# Recognition of a DUF1659 protein by a nanobody

The target is a DUF1659 domain-containing protein from Clostridiaceae: MAITSNKISSMLQLKVKTGTDHEGNDITALQSYRKVKIDAAEQDVYDVAQVLGSYQTTPLVGVLKTDSFELINEA

The starting binder is a 119-residue nanobody: QVQLVESGGGLVQAGGSLRLSCAASGYTSSILEMGWYRQAPGKERELVAGIISIIGLIYYADSVKGRFTISRDNAKNTVYLQMNSLKPEDTAVYYCAAIVKLNRLERYWGQGTQVTVSS

Computed backbone of the complex, before any changes:
Amino acid sequence: MAITSNKISSMLQLKVKTGTDHEGNDITALQSYRKVKIDAAEQDVYDVAQVLGSYQTTPLVGVLKTDSFELINEA
Amino acid sequence: QVQLVESGGGLVQAGGSLRLSCAASGYTSSILEMGWYRQAPGKERELVAGIISIIGLIYYADSVKGRFTISRDNAKNTVYLQMNSLKPEDTAVYYCAAIVKLNRLERYWGQGTQVTVSS
């Protein structure tokens, strides 16, 4: 009996700086790409985020990757 | 190094169709993005279409949306541009381009292929 996990989706989000609040903290927003290939290497996903950031005037301040998994009992 | 070899350009009547192909060779596993640009005489080179396969992203210039379709055959490392409903203002040299990650991000260009749309 073993529980396995299968990745079923992957999402890339670019965190971009859109401004600064009155205390000097960054105001940020997320730009989402919900169709990341489940077998994509994380370095490649990060590099793509840098490419996309280079096309924009809003500075890239973070790269987020969210993965979802299905848990399966394979007795 | 990555090499890009284009084909499919030519002369076509307005309203007609052409399909451009671009085959990539060399360090193709380092390619992050492939796409098409065009440059008309006296104009700056402009984006036509791009594809970033690992995030499922395809994008087009507004002027070609609904008429042009980009696709990629990953097994052949080949990108295609299907151009339908061609207009004289589509006349330009079309360039295949790729963003490649080696030591740094670099853009590589094909030789260009002429597309001429007669009215």
């Amino acid at each position: 009996m073993a529980i396995t996990s299968n990745k079923i989706s992957s999402m890339l989000q670019l965190k971009v700086k859109t401004g600064t609040d009155h205390e000097g903290n960054d105001i940020t927003a997320l730009q989402s790409y919900r169709k990341v290939k489940i077998d994509a290497a994380e370095q490649d996903v990060y590099d793509v985020a840098q490419v996309l950031g280079s096309y924009q005037t809003t500075p890239l301040v973070g790269v987020l990757k969210t993965d979802s998994f299905e848990l399966i009992n394979e007795a | 190094q990555v090499q890009l070899v284009e084909s499919g350009g030519g002369l076509v009547q307005a309203g007609g169709s052409l399909r451009l192909s671009c085959a990539a060779s060399g360090y193709t596993s380092s390619i992050l993005e492939m796409g098409w640009y065009r440059q008309a005489p006296g104009k700056e080179r402009e984006l036509v279409a791009g594809i970033i396969s690992i995030i499922g992203l395809i994008y087009y210039a507004d002027s070609v949306k609904g008429r042009f379709t980009i696709s990629r055959d990953n097994a052949k490392n080949t990108v295609y541009l299907q151009m339908n409903s061609l207009k004289p203002e589509d006349t330009a040299v079309y360039y295949c381009a790729a963003i490649v990650k080696l030591n740094r991000l670099e853009r590589y260009w094909g030789q260009g292929t002429q597309v001429t749309v007669s009215s």

The site centres on a target helix carrying acidic D44 and D47, nonpolar V45, V48, V51 and L52, and aromatic Y55. Beside it lie target Y33, on a strand, and a loop bearing K35, V36, K37 and A40. The nanobody meets this surface with all three binding loops, CDR1 to CDR3. Numbering is sequential along each chain and follows no antibody scheme.

All structures and effects described here are computed predictions; no binding was measured.

## Round 1: L57V

Binder L57, in CDR2, rests against target Y33. In the prediction, L57V seems to hurt binding and is dropped. Valine still meets that ring, and binder I55 gains contacts with target L12 and L52, so the contacts alone do not explain the loss.

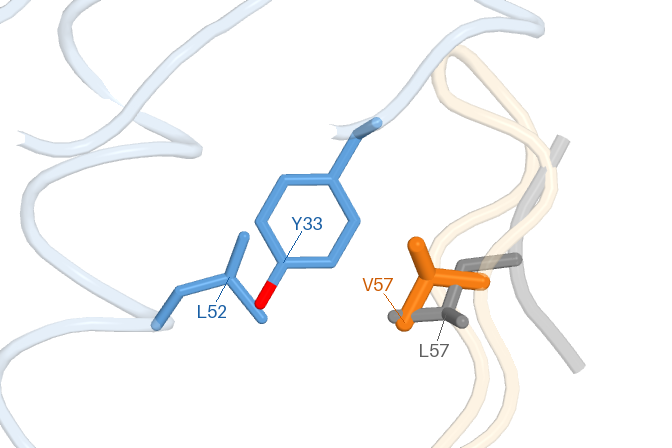
L57V near target Y33 and L52, with the old side chain gray, the new one orange and target residues blue. Each close-up shows one of several predicted models, with close polar atoms joined by dashes; only those that persist from model to model count as bonds in the text.

## Round 2: I99Q

Binder I99, in CDR3, leans on target V51. After I99Q, predicted affinity is about level with the best design so far, which stays unchanged. Glutamine keeps the contact, suggesting that it does not require a strictly nonpolar side chain.

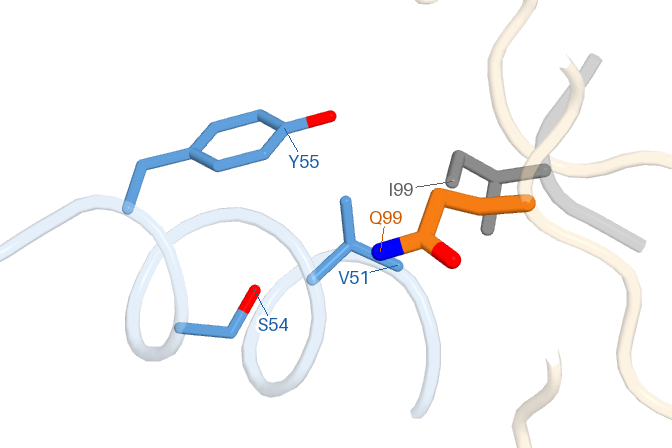
I99Q with target V51, S54 and Y55.

## Round 3: I54F

Binder I54, in CDR2, nestles against target D44, V45 and V48 and makes a backbone-to-backbone hydrogen bond with target K37. Following I54F, the target is expected to be bound far worse, and isoleucine stays. The binder can no longer be placed reliably. The rigid ring is probably too large for the space between helix and loop.

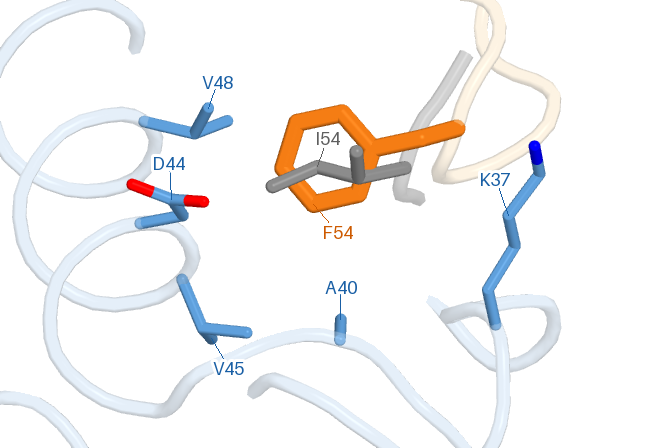
I54F with target K37, A40, D44, V45 and V48.

## Round 4: E33H/I52V

Binder E33, in CDR1, hydrogen-bonds to target Y55, while binder I52, in CDR2, covers target V48 and L52. The model suggests that E33H/I52V greatly hinders recognition, and both edits are discarded. No dependable binding arrangement emerges. A disrupted hydrogen bond, thinner nonpolar packing or both could be responsible.

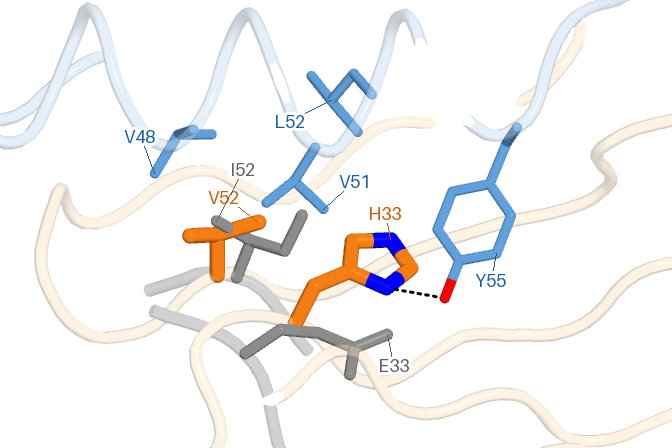
E33H/I52V with target V48, V51, L52 and Y55.

## Round 5: L32Y/Y59S

Binder L32, in CDR1, lies against target D47 and V48, and binder Y59, in CDR2, grazes target Y55. As modelled, L32Y/Y59S seems to hurt binding severely and is set aside. The complex is too uncertain for contacts to be read. The new tyrosine may crowd the helix, or the lost one may have supported CDR2; the effects cannot be separated.

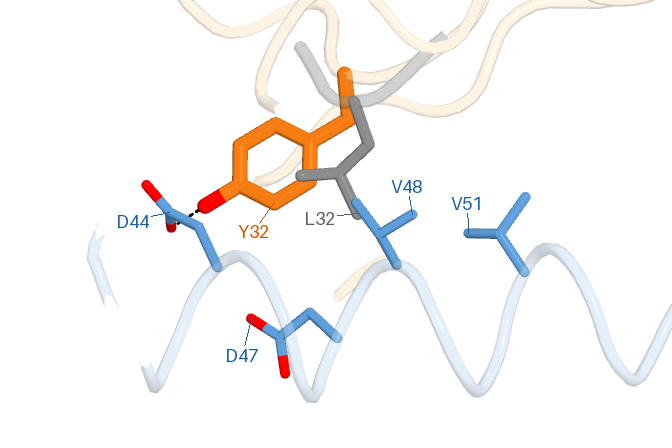
L32Y with target D44, D47, V48 and V51.

## Round 6: S53K

Binder S53, in CDR2, makes only glancing contact with target K37. After S53K, the binder shows a computed loss in affinity, so serine stays. The new lysine sits close to target K37, and repulsion between their positive charges is the likely cost.

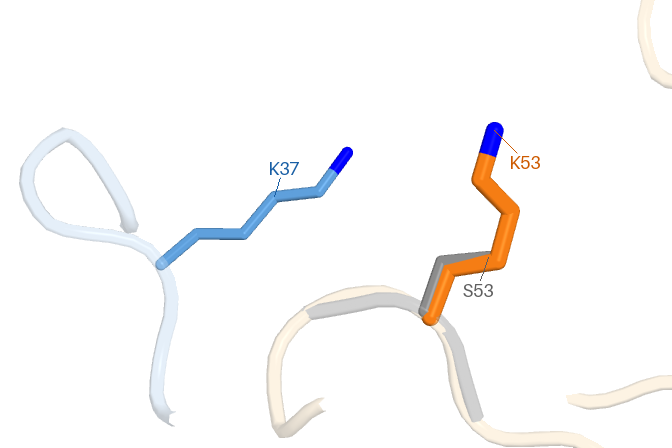
S53K beside target K37.

## Round 7: K101H

Binder K101, in CDR3, lies against target D47 and forms a salt bridge with it. Following K101H, the target is predicted to be bound about as well as before, and lysine is retained. Histidine touches target Q43 and D47 and hydrogen-bonds to the latter, while binder Y59 gains a hydrogen bond to target Y55. These contacts may offset the lost ion pair.

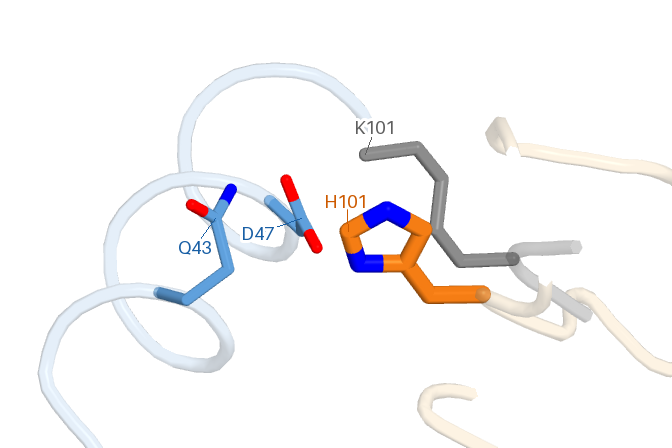
K101H with target Q43 and D47.

## Round 8: G56W/L57W

In CDR2, binder G56 skims target K35, and binder L57 meets target Y33. The model suggests that G56W/L57W hinders recognition, and neither edit is kept.

Binder W56 reaches target K35 and K37, and binder W57 spans target Y33, L52 and Y55. Binder I55 also gains target L52, but binder R107 loses its hydrogen bond to target Y55. Accommodating two bulky rings may cost more than their added contact returns.

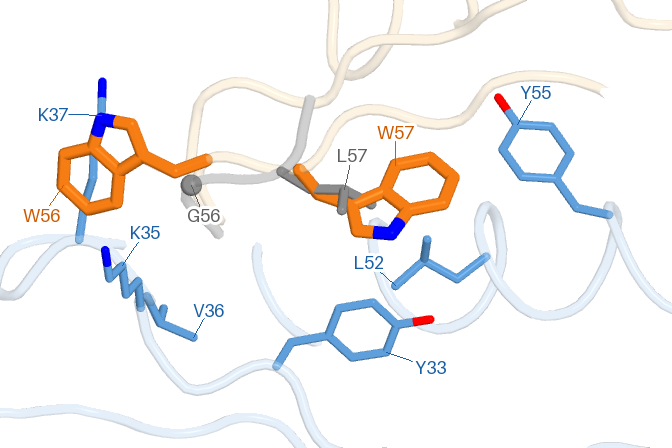
G56W/L57W with target Y33, K35, V36, K37, L52 and Y55.

## Round 9: S53E/I54L

Binder S53 brushes target K37, while binder I54 bonds to that residue's backbone and contacts target D44, V45 and V48. In the prediction, S53E/I54L seems to help binding, and this becomes the best design so far.

Binder E53 lies along target K37 and forms a salt bridge, the converse of the like-charge pairing in S53K. Binder L54 keeps the isoleucine's contacts and adds target A40. Both charge pairing and leucine's different branching plausibly contribute, but this round does not separate them.

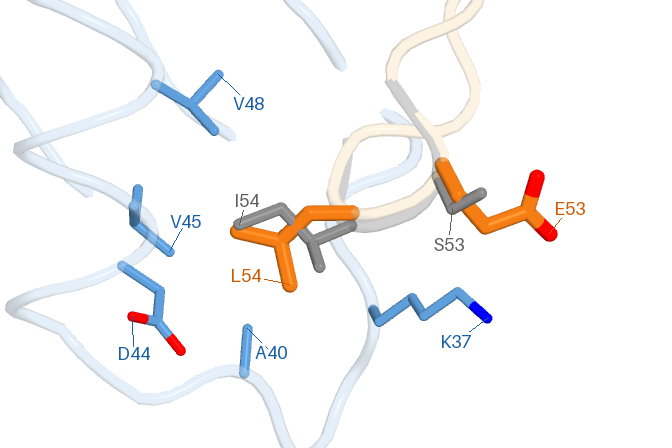
S53E/I54L with target K37, A40, D44, V45 and V48.

## Round 10: L54G

Binder L54 now sits among target A40, D44, V45 and V48, its backbone bonded to target K37. After L54G, predicted affinity falls steeply, so leucine stays. The model finds no trustworthy placement. Glycine could still form the backbone bond, which points to lost side-chain packing or a floppier loop as the cause.

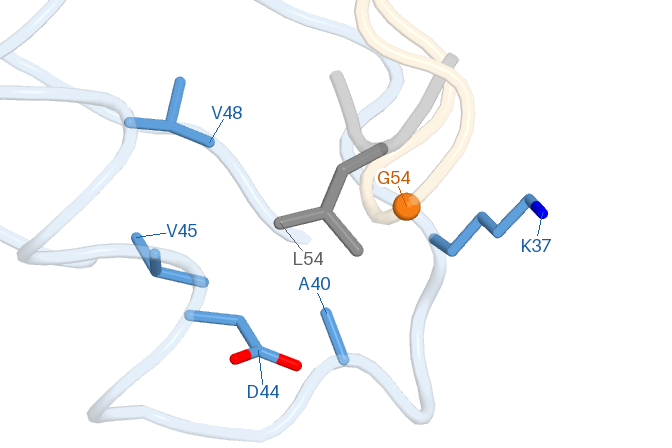
L54G with target K37, A40, D44, V45 and V48.

## Round 11: E53Q/L54E

Binder E53 pairs with target K37, and binder L54 fills the adjoining, largely nonpolar recess. Following E53Q/L54E, the target is expected to be bound far worse, and the pair is dropped. No reliable contacts can be assigned. Burying a carboxylate near target D44 and two valines is probably costly, though neutralizing binder position 53 may also matter.

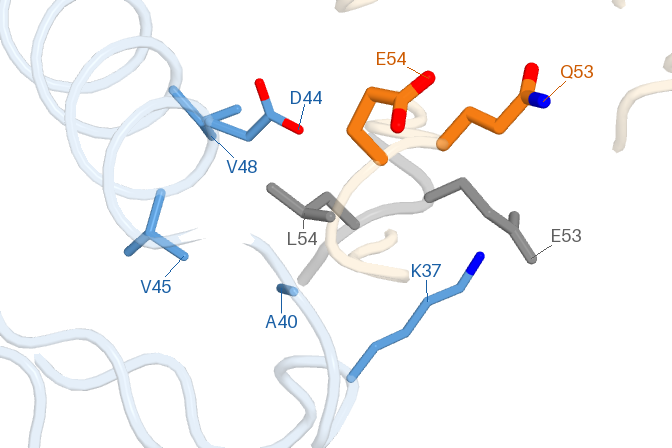
E53Q/L54E with target K37, A40, D44, V45 and V48.

## Round 12: L32K/I99V

Binder L32 touches target D47 and V48, and binder I99 touches target V51. The model suggests that L32K/I99V leaves recognition about the same, and the pair is not adopted.

Binder K32 trades leucine's packing for a salt bridge with target D44, while binder V99 still meets target V51. Binder E33 gains packing against target V51 and Y55, and binder L47 against target Y55, but binder R107 loses its hydrogen bond. The gains and losses may cancel.

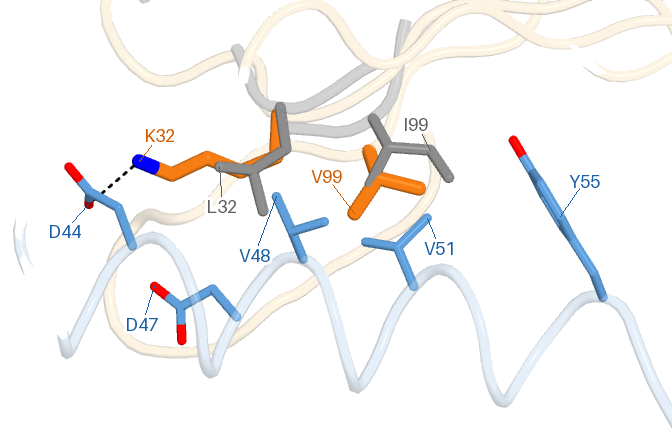
L32K/I99V with target D44, D47, V48, V51 and Y55.

## Round 13: L57G

Binder L57 still rests on target Y33. As modelled, L57G seems to hurt binding badly, and leucine remains. Glycine makes no consistent contact, binder L32 loses target V48, and binder R107 loses its bond to target Y55. New packing by binder E33 and L47 apparently cannot compensate. Together with L57V, this suggests that the penalty grows as less side chain covers target Y33.

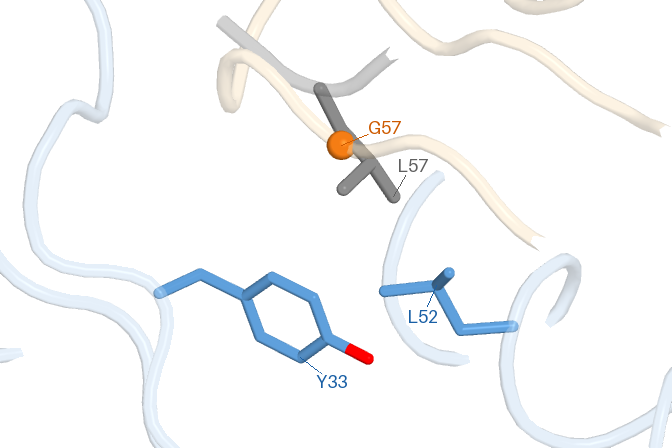
L57G with target Y33 and L52.

## Round 14: K101R

Binder K101 pairs with a single acid, target D47. After K101R, the binder shows a predicted gain in affinity and becomes the best design so far. Arginine forms salt bridges with both target D44 and D47, and binder L105 gains contact with target D47. The broad guanidinium group probably suits two carboxylates a helical turn apart, which neither lysine nor histidine engages together here.

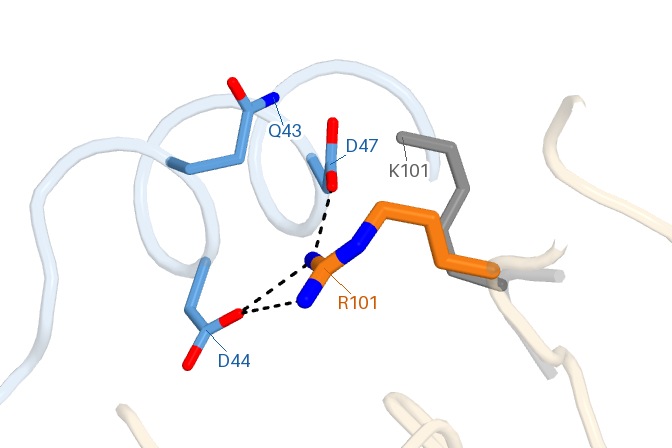
K101R with target Q43, D44 and D47.

## Round 15: I99V

Binder I99 continues to contact target V51. Following I99V alone, the target is predicted to be bound about equally well, and isoleucine stays. Valine preserves the contact, so the extra carbon appears to add little.

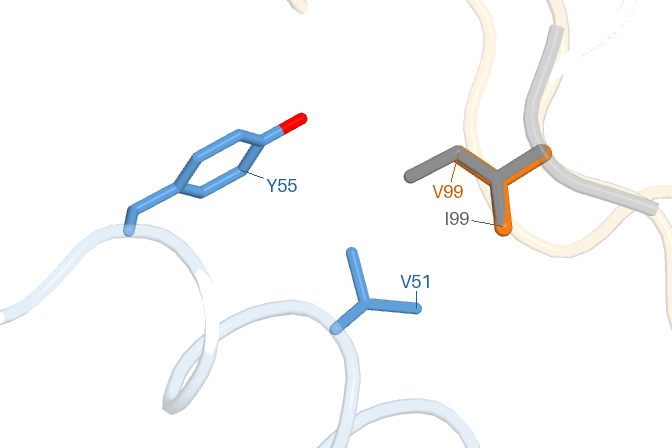
I99V with target V51 and Y55.

## Round 16: E53G

In the current model, binder E53 only grazes target K37, so their earlier salt bridge is not a constant feature. The model suggests that E53G hinders recognition, and glutamate is kept. Glycine makes similarly faint contact, leaving the loss unexplained by contacts. Longer-range attraction or loop stiffness may be involved.

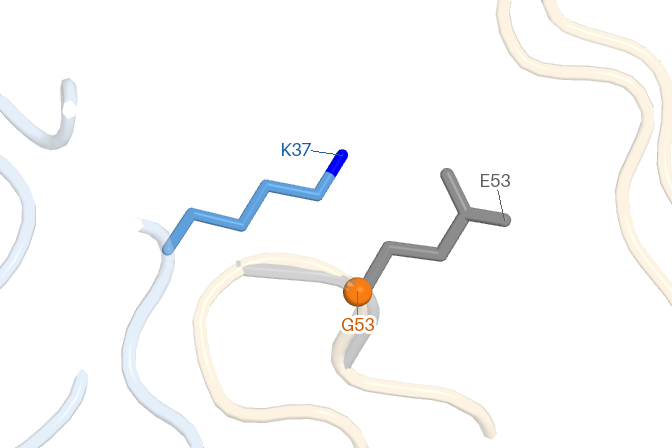
E53G beside target K37.

## The final design: S53E/I54L/K101R

The best design overall is predicted to bind better than the start, with moderate confidence in its modelled interface.

Its sequence is: QVQLVESGGGLVQAGGSLRLSCAASGYTSSILEMGWYRQAPGKERELVAGIIELIGLIYYADSVKGRFTISRDNAKNTVYLQMNSLKPEDTAVYYCAAIVRLNRLERYWGQGTQVTVSS

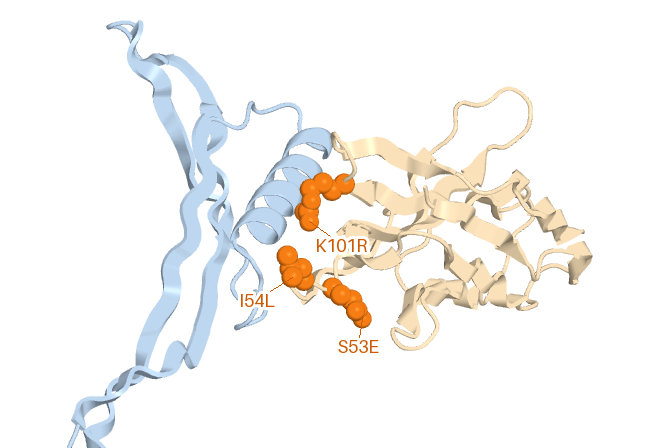
The final complex, with the target pale blue, the binder pale orange and the S53E/I54L/K101R side chains as orange spheres.

## What this target wants from a binder

The predictions favor an aliphatic CDR2 core, with binder I52, L54, I55 and L57 covering the target's nonpolar helix face and neighboring Y33. Binder position 54 is best served by leucine or isoleucine, with its backbone bonded to target K37, and position 57 by leucine.

Around this core they favor complementary charges: glutamate at binder position 53 near target K37, and arginine at 101 spanning target D44 and D47. Binder E33 and R107 supply hydrogen bonds to target Y55, though neither is tested alone. Binder position 99 is permissive, accepting isoleucine, valine or glutamine.

In the binder, the predictions disfavor glycine at 53, 54 or 57, lysine at 53, phenylalanine at 54 and valine at 57. They also disfavor E33H/I52V, L32Y/Y59S, E53Q/L54E and G56W/L57W, each judged only as a pair. Matching size and charge appears to count for more than adding contact area.